A binder at this site on the bacterial MmcQ/YjbR family DNA-binding protein had to cover exposed methionines and aromatic rings while accommodating the charged side chains among them. Each change in binding below reflects how a structure prediction model judged a variant's interface, so structures and outcomes alike were computed, not measured.

Target sequence: MNFKTFKTYCLSKPGVTEAYPMKGEVVWMKVSGKMFAMTNVKPLKMDGEMVSPYHFINLKCDPERALALRKKHSAIKPGWHQNKTHWNTLLMGKSTPDALVKELTDHSYNLVVASLPKKQREGLK

Starting 72-residue minibinder: MLSEAELRAMSMEELDRLHQRIVKKLDRLTREIEALKGKGGRERARKKAEYKRLNRYKWIVIMVRFNKDFAR

A model of the two together, with the target as the first chain:
């Protein structure tokens, strides 16, 4: 799944907004001000060789499920410089199924929504 | 280069400024590496290695900066 497709998928969910901090090197996907996904906007190549992180997505995950996912999928790593109990880093390669990305994105979004105050949750459309 | 612990001790504003300085250095390195294309062999390779090290450092700075904003 490419960056544009991922961004469009996230923005289709109720109450999602995007922000581009750090001179646009990353995008934050938020619901009611809380991040549920972060990804780098463009991996960088020099002389045809990758010199920046591969395309990656940081997503929240239930801790027990996070451990199981990391064992099952080599592309799923503990959150890179984030809380490793509650965040996974999904390495985007040619073997990473779009359905897996969507499922884990949905999981992260739902966890963040569940953590919102009731008033904010009920205000989502 | 600062350790991750030292970076975590910095403010969000300080981390933003550090990021900007690193980006400027990377831009300069890119121009120097391109200028050596086809003639700079070993020197060019050394600058490419420095670029990779500095770029890894940049991403650590980015992630530490985000943790201050979202790790609540």
């Amino acid at each position: 799944m490419n960056f544009k497709t991922f961004k469009t998928y996230c923005l289709s969910k109720p109450g999602v907004t995007e922000a581009y901090p750090m001179k646009g090197e990353v995008v934050w996907m938020k619901v009611s001000g809380k991040m549920f996904a972060m990804t780098n906007v463009k991996p960088l190549k020099m002389d045809g060789e990758m010199v920046s992180p591969y395309h990656f997505i940081n997503l929240k995950c239930d801790p027990e499920r996070a451990l199981a996912l990391r064992k099952k999928h080599s592309a799923i790593k503990p959150g890179w410089h984030q809380n490793k109990t509650h965040w996974n880093t999904l390495l985007m390669g040619k073997s990473t199924p779009d359905a897996l990305v969507k499922e884990l994105t949905d999981h992260s979004y739902n966890l963040v929504v569940a953590s919102l105050p009731k008033k904010q949750r009920e205000g989502l459309k | 280069m600062l350790s991750e612990a030292e970076l975590r001790a910095m403010s969000m504003e300080e981390l933003d400024r550090l990021h900007q300085r690193i980006v400027k250095k990377l831009d300069r390195l890119t121009r120097e590496i391109e200028a050596l294309k086809g003639k700079g062999g070993r020197e060019r390779a050394r600058k490419k290695a420095e670029y990779k090290r500095l770029n890894r450092y940049k991403w650590i700075v980015i992630m530490v900066r985000f943790n201050k904003d979202f790790a609540r």

The binder lay against the target mainly through its third helix, with some support from the first two.

Round 1 combined His19Tyr, Arg56Lys and Ile60Gly, and predicted binding held about level. On helix 2, Tyr19 kept the histidine's hydrogen bond to target Glu25 and traded contact with Lys23 for a hydrogen bond to the Met22 backbone. On helix 3, position 56 had no steady partner either way, and Gly60 nearly lost touch with target His81. The start remained the running best.

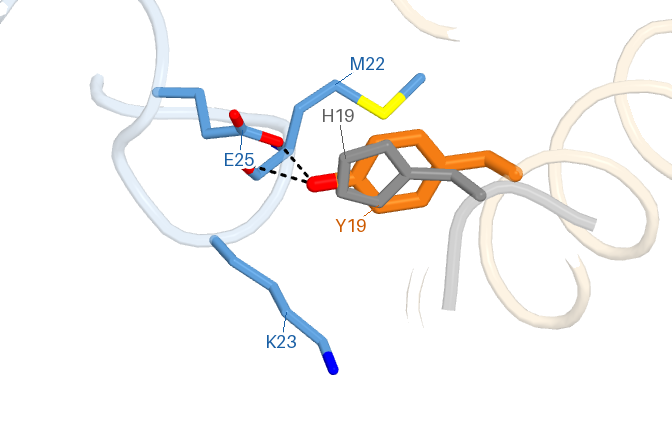
His19Tyr, with the old side chain gray, the new one orange, and target Met22, Lys23 and Glu25 blue. These views use one predicted model apiece and draw its polar contacts as dashes; the text counts only contacts that most of the models share.

For Lys58Phe and Trp59Leu in round 2, the model expected binding to fall. On helix 3, Lys58 had formed a salt bridge with target Glu25, while Trp59 had rested against a patch including Val26, Phe56 and Trp80. The variant could not be placed reliably and was dropped. Losing either the charge or the broad ring could have been responsible.

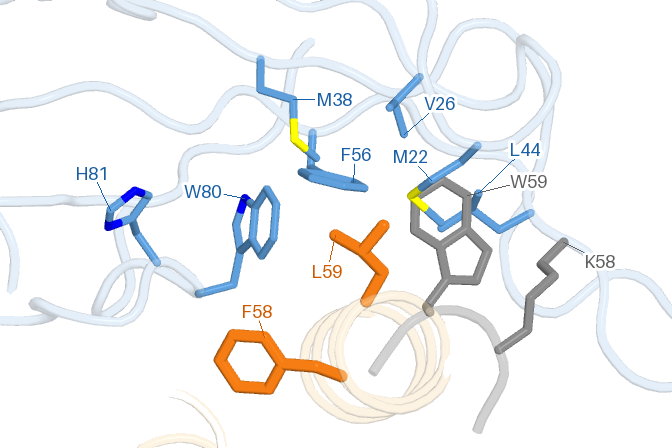
Trp59Leu and Lys58Phe with target Val26, Phe56 and Trp80.

In round 3, the modelled interaction of the Tyr51Ile, Phe66Thr variant gained greatly in strength. Both swaps lay on helix 3. Ile51 gave up the tyrosine's contacts with target Leu44, Met46 and Val51. Thr66 left target Pro21, Met22 and Val26, but kept Met38, reached Met35 and hydrogen-bonded to Trp28. Binder Asp69 also gained a salt bridge to target Lys30. These polar contacts may have helped, though neither swap was tested alone. Both were carried forward.

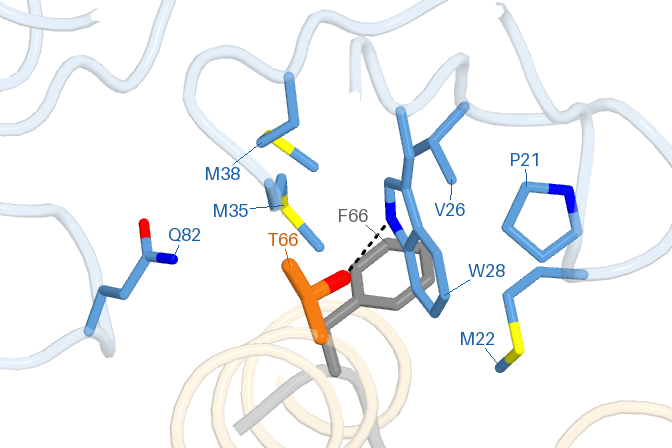
Phe66Thr with target Met22, Trp28, Met35 and Met38.

The round 4 variant, Lys58Phe, Trp59Leu and Asp69Arg, was predicted to bind far less tightly than the running best. It removed the large Trp59 ring and the partners of target Glu25 and Lys30. With no dependable placement, the damage could not be divided among the swaps, and none was kept.

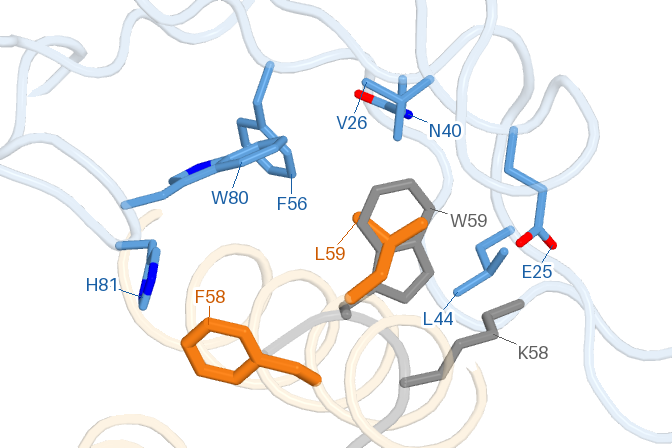
Trp59Leu and Lys58Phe with target Glu25, Phe56 and Trp80.

Once Arg65Ala was introduced in round 5, the computed interaction strengthened. The helix 3 arginine had leaned on target Met22, whereas alanine only grazed Met22 and Trp28. On helix 2, Met12 now met target Trp28 and His19 settled against Glu25, suggesting that removing a long side chain let that helix fit more closely. Ala65 joined the running best.

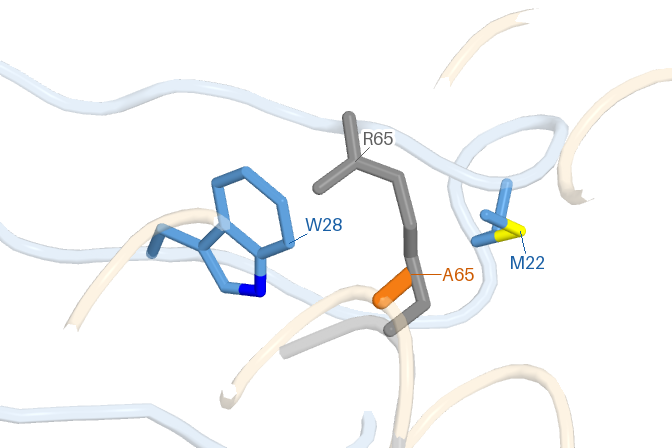
Arg65Ala with target Met22 and Trp28.

Round 6 concerned Arg72Gln, and predicted binding was essentially unchanged. Either side chain at the binder's tail only brushed target Lys34, so Arg72 stayed.

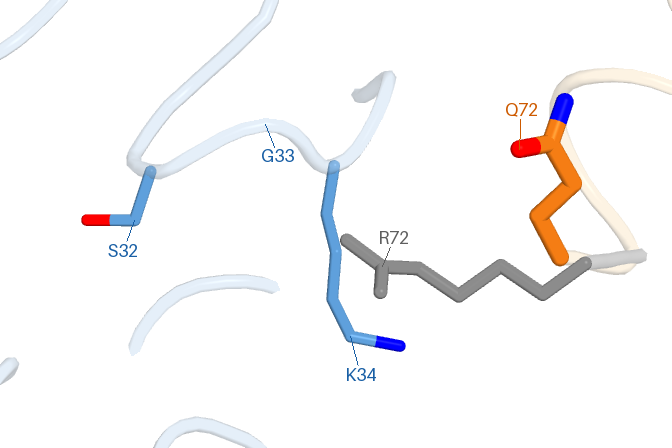
Arg72Gln with target Ser32, Gly33 and Lys34.

For Met12Glu, Ile60Ser and Ile62Asn in round 7, the model expected binding to fall steeply. Met12 had touched target Trp28, Ile60 had touched His81, and Ile62, on helix 3, had covered Met22, Glu25 and Val26. Making all three polar probably cost hydrophobic burial, but the variant's placement was too uncertain to show how. It was discarded.

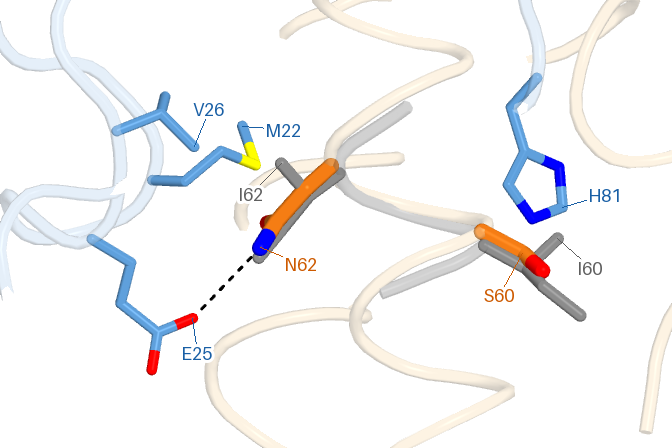
Ile62Asn and Ile60Ser with target Met22, Glu25, Val26 and His81.

In round 8, the modelled interaction of the Asp69Glu, Phe70Asp variant gained strength. At the end of helix 3, the longer Glu69 kept the contacts with target Trp28 and Met35, and now lay against Lys30 as well as pairing with its charge. Phe70 had touched target Lys60 and Trp87, while Asp70 retained only Trp87. Acids plausibly suited this lysine-bearing area, although their shares were not separated. Both were kept.

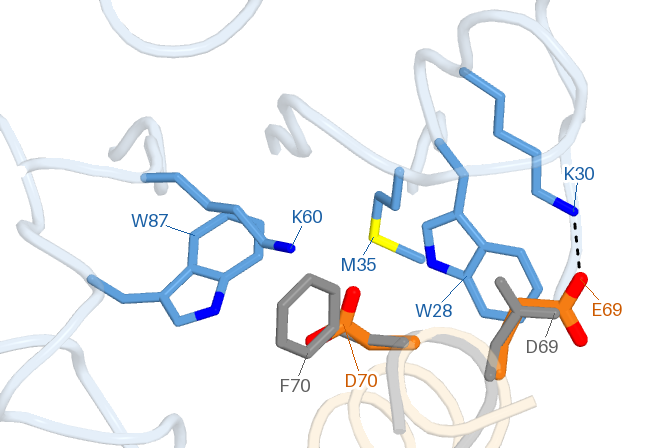
Asp69Glu and Phe70Asp with target Trp28, Lys30, Lys60 and Trp87.

The Thr30Glu variant of round 9 was expected to bind about as well as the running best. Neither side chain at this helix 2 position held a lasting target contact, and the swap was not adopted.

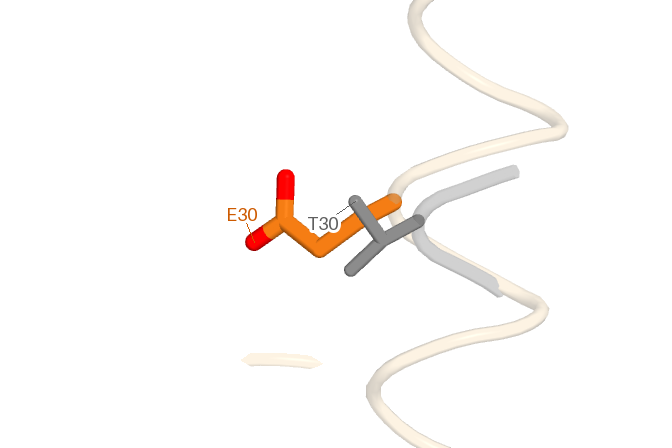
Thr30Glu, with no target residue near enough to draw.

Once Glu69Arg was introduced in round 10, the predicted interaction weakened sharply. Arginine still touched target Trp28, but lost Met35 and put a positive charge beside Lys30, where the salt bridge had been. Attraction turning into repulsion was the likely cause, and Glu69 stayed.

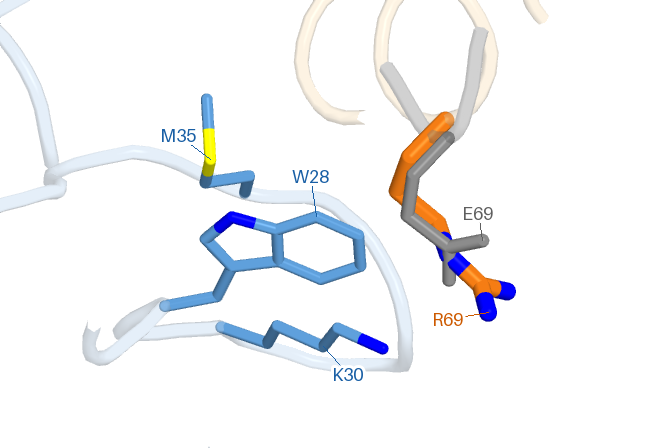
Glu69Arg with target Trp28, Lys30 and Met35.

Round 11 brought together Gln20Asp, Ile60Gly and Ile62Val, and computed binding roughly held. Asp20 on helix 2 kept the contact with target Lys23, Gly60 let go of His81, and Val62 kept Val26 while losing Met22 and Glu25. Those lost contacts appeared dispensable here. The running best was unchanged.

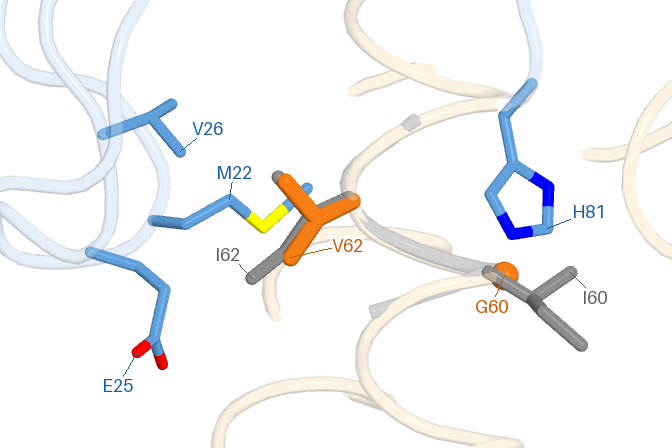
Ile62Val and Ile60Gly with target Met22, Glu25, Val26 and His81.

For Thr30Glu, Ile51Tyr and Thr66Phe in round 12, the model expected binding to rise. Two previously idle positions engaged, Glu30 with target Gly48 and Tyr51 with Met46 and Asp47. Phe66 gave up the hydrogen bond to target Trp28 but still covered Trp28, Met35 and Met38, adding Gln82 and Trp87. This reversed both swaps of round 3, yet the rings now had partly different neighbours than at the start, so their value probably depended on the surrounding sequence. All three swaps were carried forward.

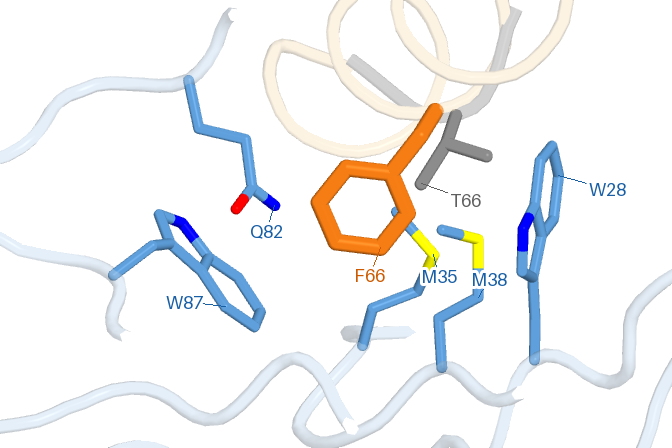
Thr66Phe with target Trp28, Met35, Met38, Gln82 and Trp87.

In round 13, the modelled interaction of the Glu69Lys variant lost strength. Lysine preserved the contacts with target Trp28 and Met35 but replaced the salt bridge to Lys30 with a like charge, again pointing to electrostatics. It was set aside.

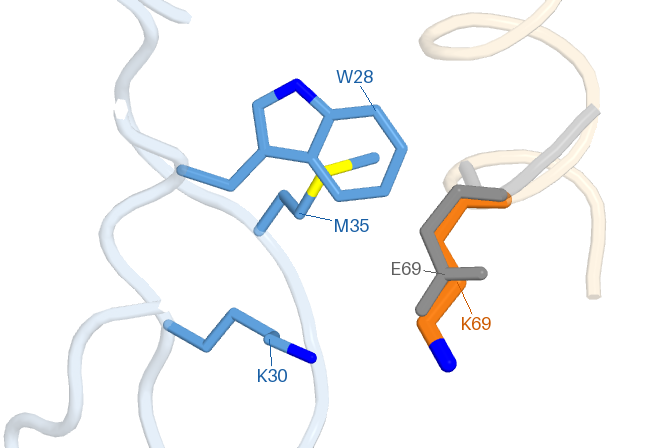
Glu69Lys with target Trp28, Lys30 and Met35.

The round 14 variant, Glu4Asp with Glu69Arg, was predicted to bind far less tightly. On helix 1, the shorter Asp4 kept its hydrogen bond to target His81 but no longer rested against it. Arg69 again faced target Lys30 and, given round 10, was the likelier cause. Neither swap was kept.

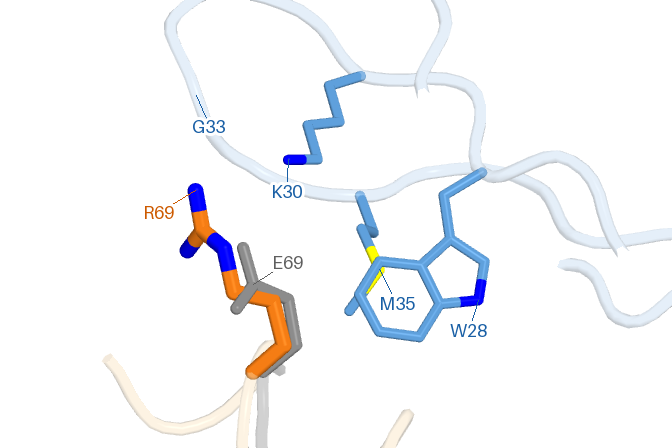
Glu69Arg with target Trp28, Lys30, Gly33 and Met35.

Once His19Glu and Ile62Arg were introduced in round 15, the computed interaction weakened greatly. Glu19 still touched target Met22 but lost the hydrogen bond to Glu25. Arg62 formed a salt bridge with that glutamate and kept Val26, while losing the isoleucine's contacts with target Met22 and Met38. The new charge pair apparently did not repay the losses, and the running best stood.

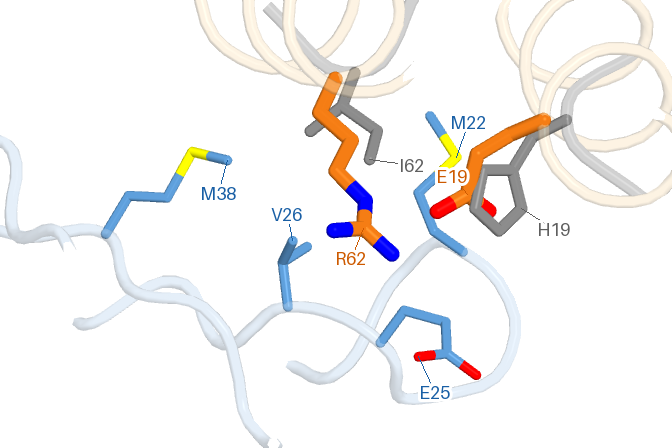
Ile62Arg and His19Glu with target Met22, Glu25, Val26 and Met38.

Round 16 paired Ile60Thr with Phe66Gly, and predicted binding worsened. Thr60 kept target His81 but lost Trp80, and Gly66 scarcely reached Trp28, Met35 and Met38. Since variants with glycine at position 60 had held level, the missing ring seemed the larger cost. Both swaps were dropped.

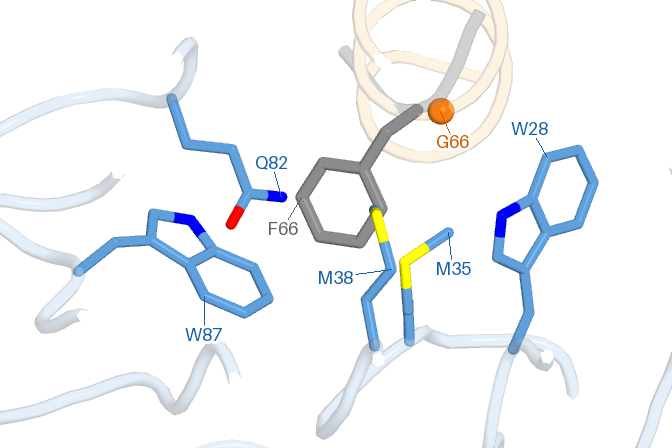
Phe66Gly with target Trp28, Met35, Met38, Gln82 and Trp87.

For Ile62Arg alone in round 17, the model expected a large fall in binding. Arginine again paired with target Glu25 and left both methionines, while binder His19 lost its hydrogen bond to Glu25. A long, charged side chain probably fitted poorly in this largely nonpolar spot, which could also account for round 15. Ile62 stayed.

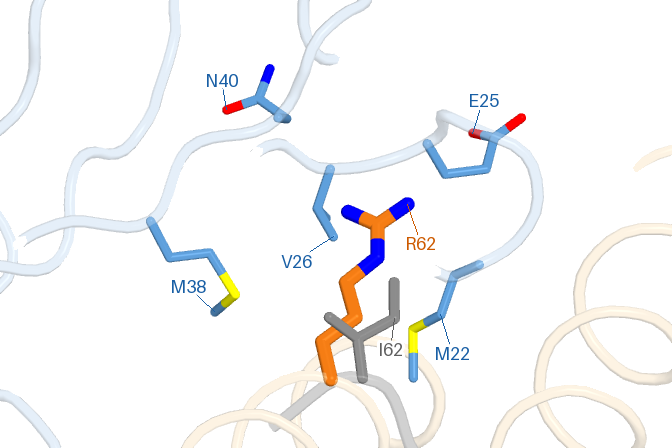
Ile62Arg with target Met22, Glu25, Val26 and Met38.

In round 18, the modelled interaction of the Ile62Val variant kept about the strength of the running best. Valine lost target Met22 and Glu25 but held Val26 and Met38, suggesting that a smaller branched hydrophobe sufficed. The swap was not adopted.

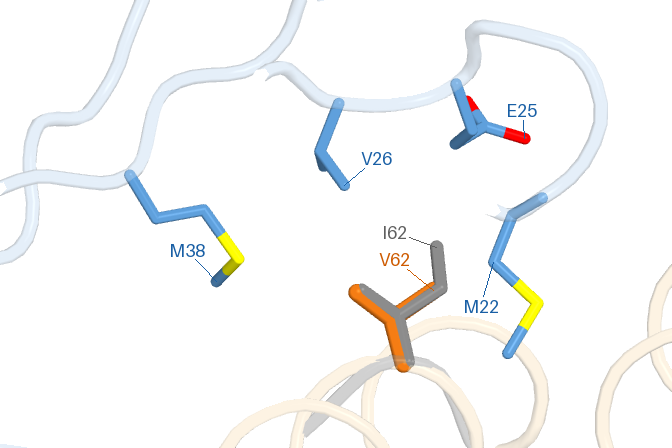
Ile62Val with target Met22, Glu25, Val26 and Met38.

The best design overall was the round 12 variant, which differed from the start by Thr30Glu, Arg65Ala, Asp69Glu and Phe70Asp. Its interface was modelled with confidence, and it was predicted to bind far better than the start.

Final sequence: MLSEAELRAMSMEELDRLHQRIVKKLDRLEREIEALKGKGGRERARKKAEYKRLNRYKWIVIMVAFNKEDAR

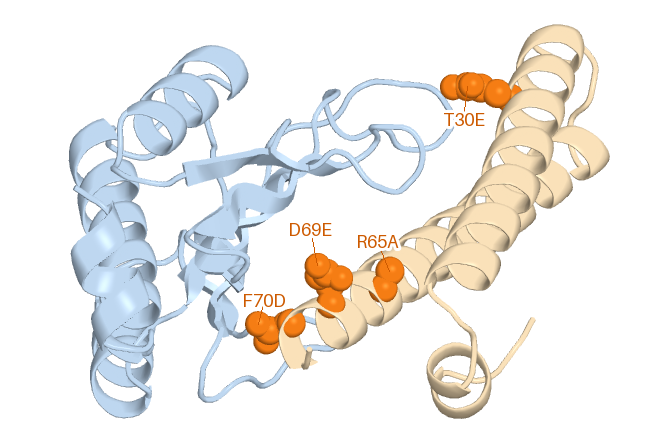
The final complex, with the target pale blue, the binder pale orange and side chains that differ from the start as orange spheres.

The predictions favored a binder whose third helix presented a hydrophobic face ending in acids. Trp59 covered target Val26, Phe56 and Trp80, beside a Lys58 salt bridge to Glu25, though these two were only changed together. Met63, never varied, lay against target Met38 and Trp80. Position 62 suited isoleucine or valine, and position 65 did better with alanine than arginine. Position 66 carried phenylalanine over target Trp28, Met35 and Met38 in the best design, although threonine also served. The clearest charge preference was for an acid at 69, facing target Lys30, and the neighbouring Asp70 paired with target Lys60 in the final model. Binder positions 30, 60 and 72 seemed more forgiving. The predictions argued against a positive charge at 69 or arginine at 62 and, on the evidence of combined swaps, against glycine at 66, replacing Lys58 and Trp59 together, or making several hydrophobic contacts polar at once.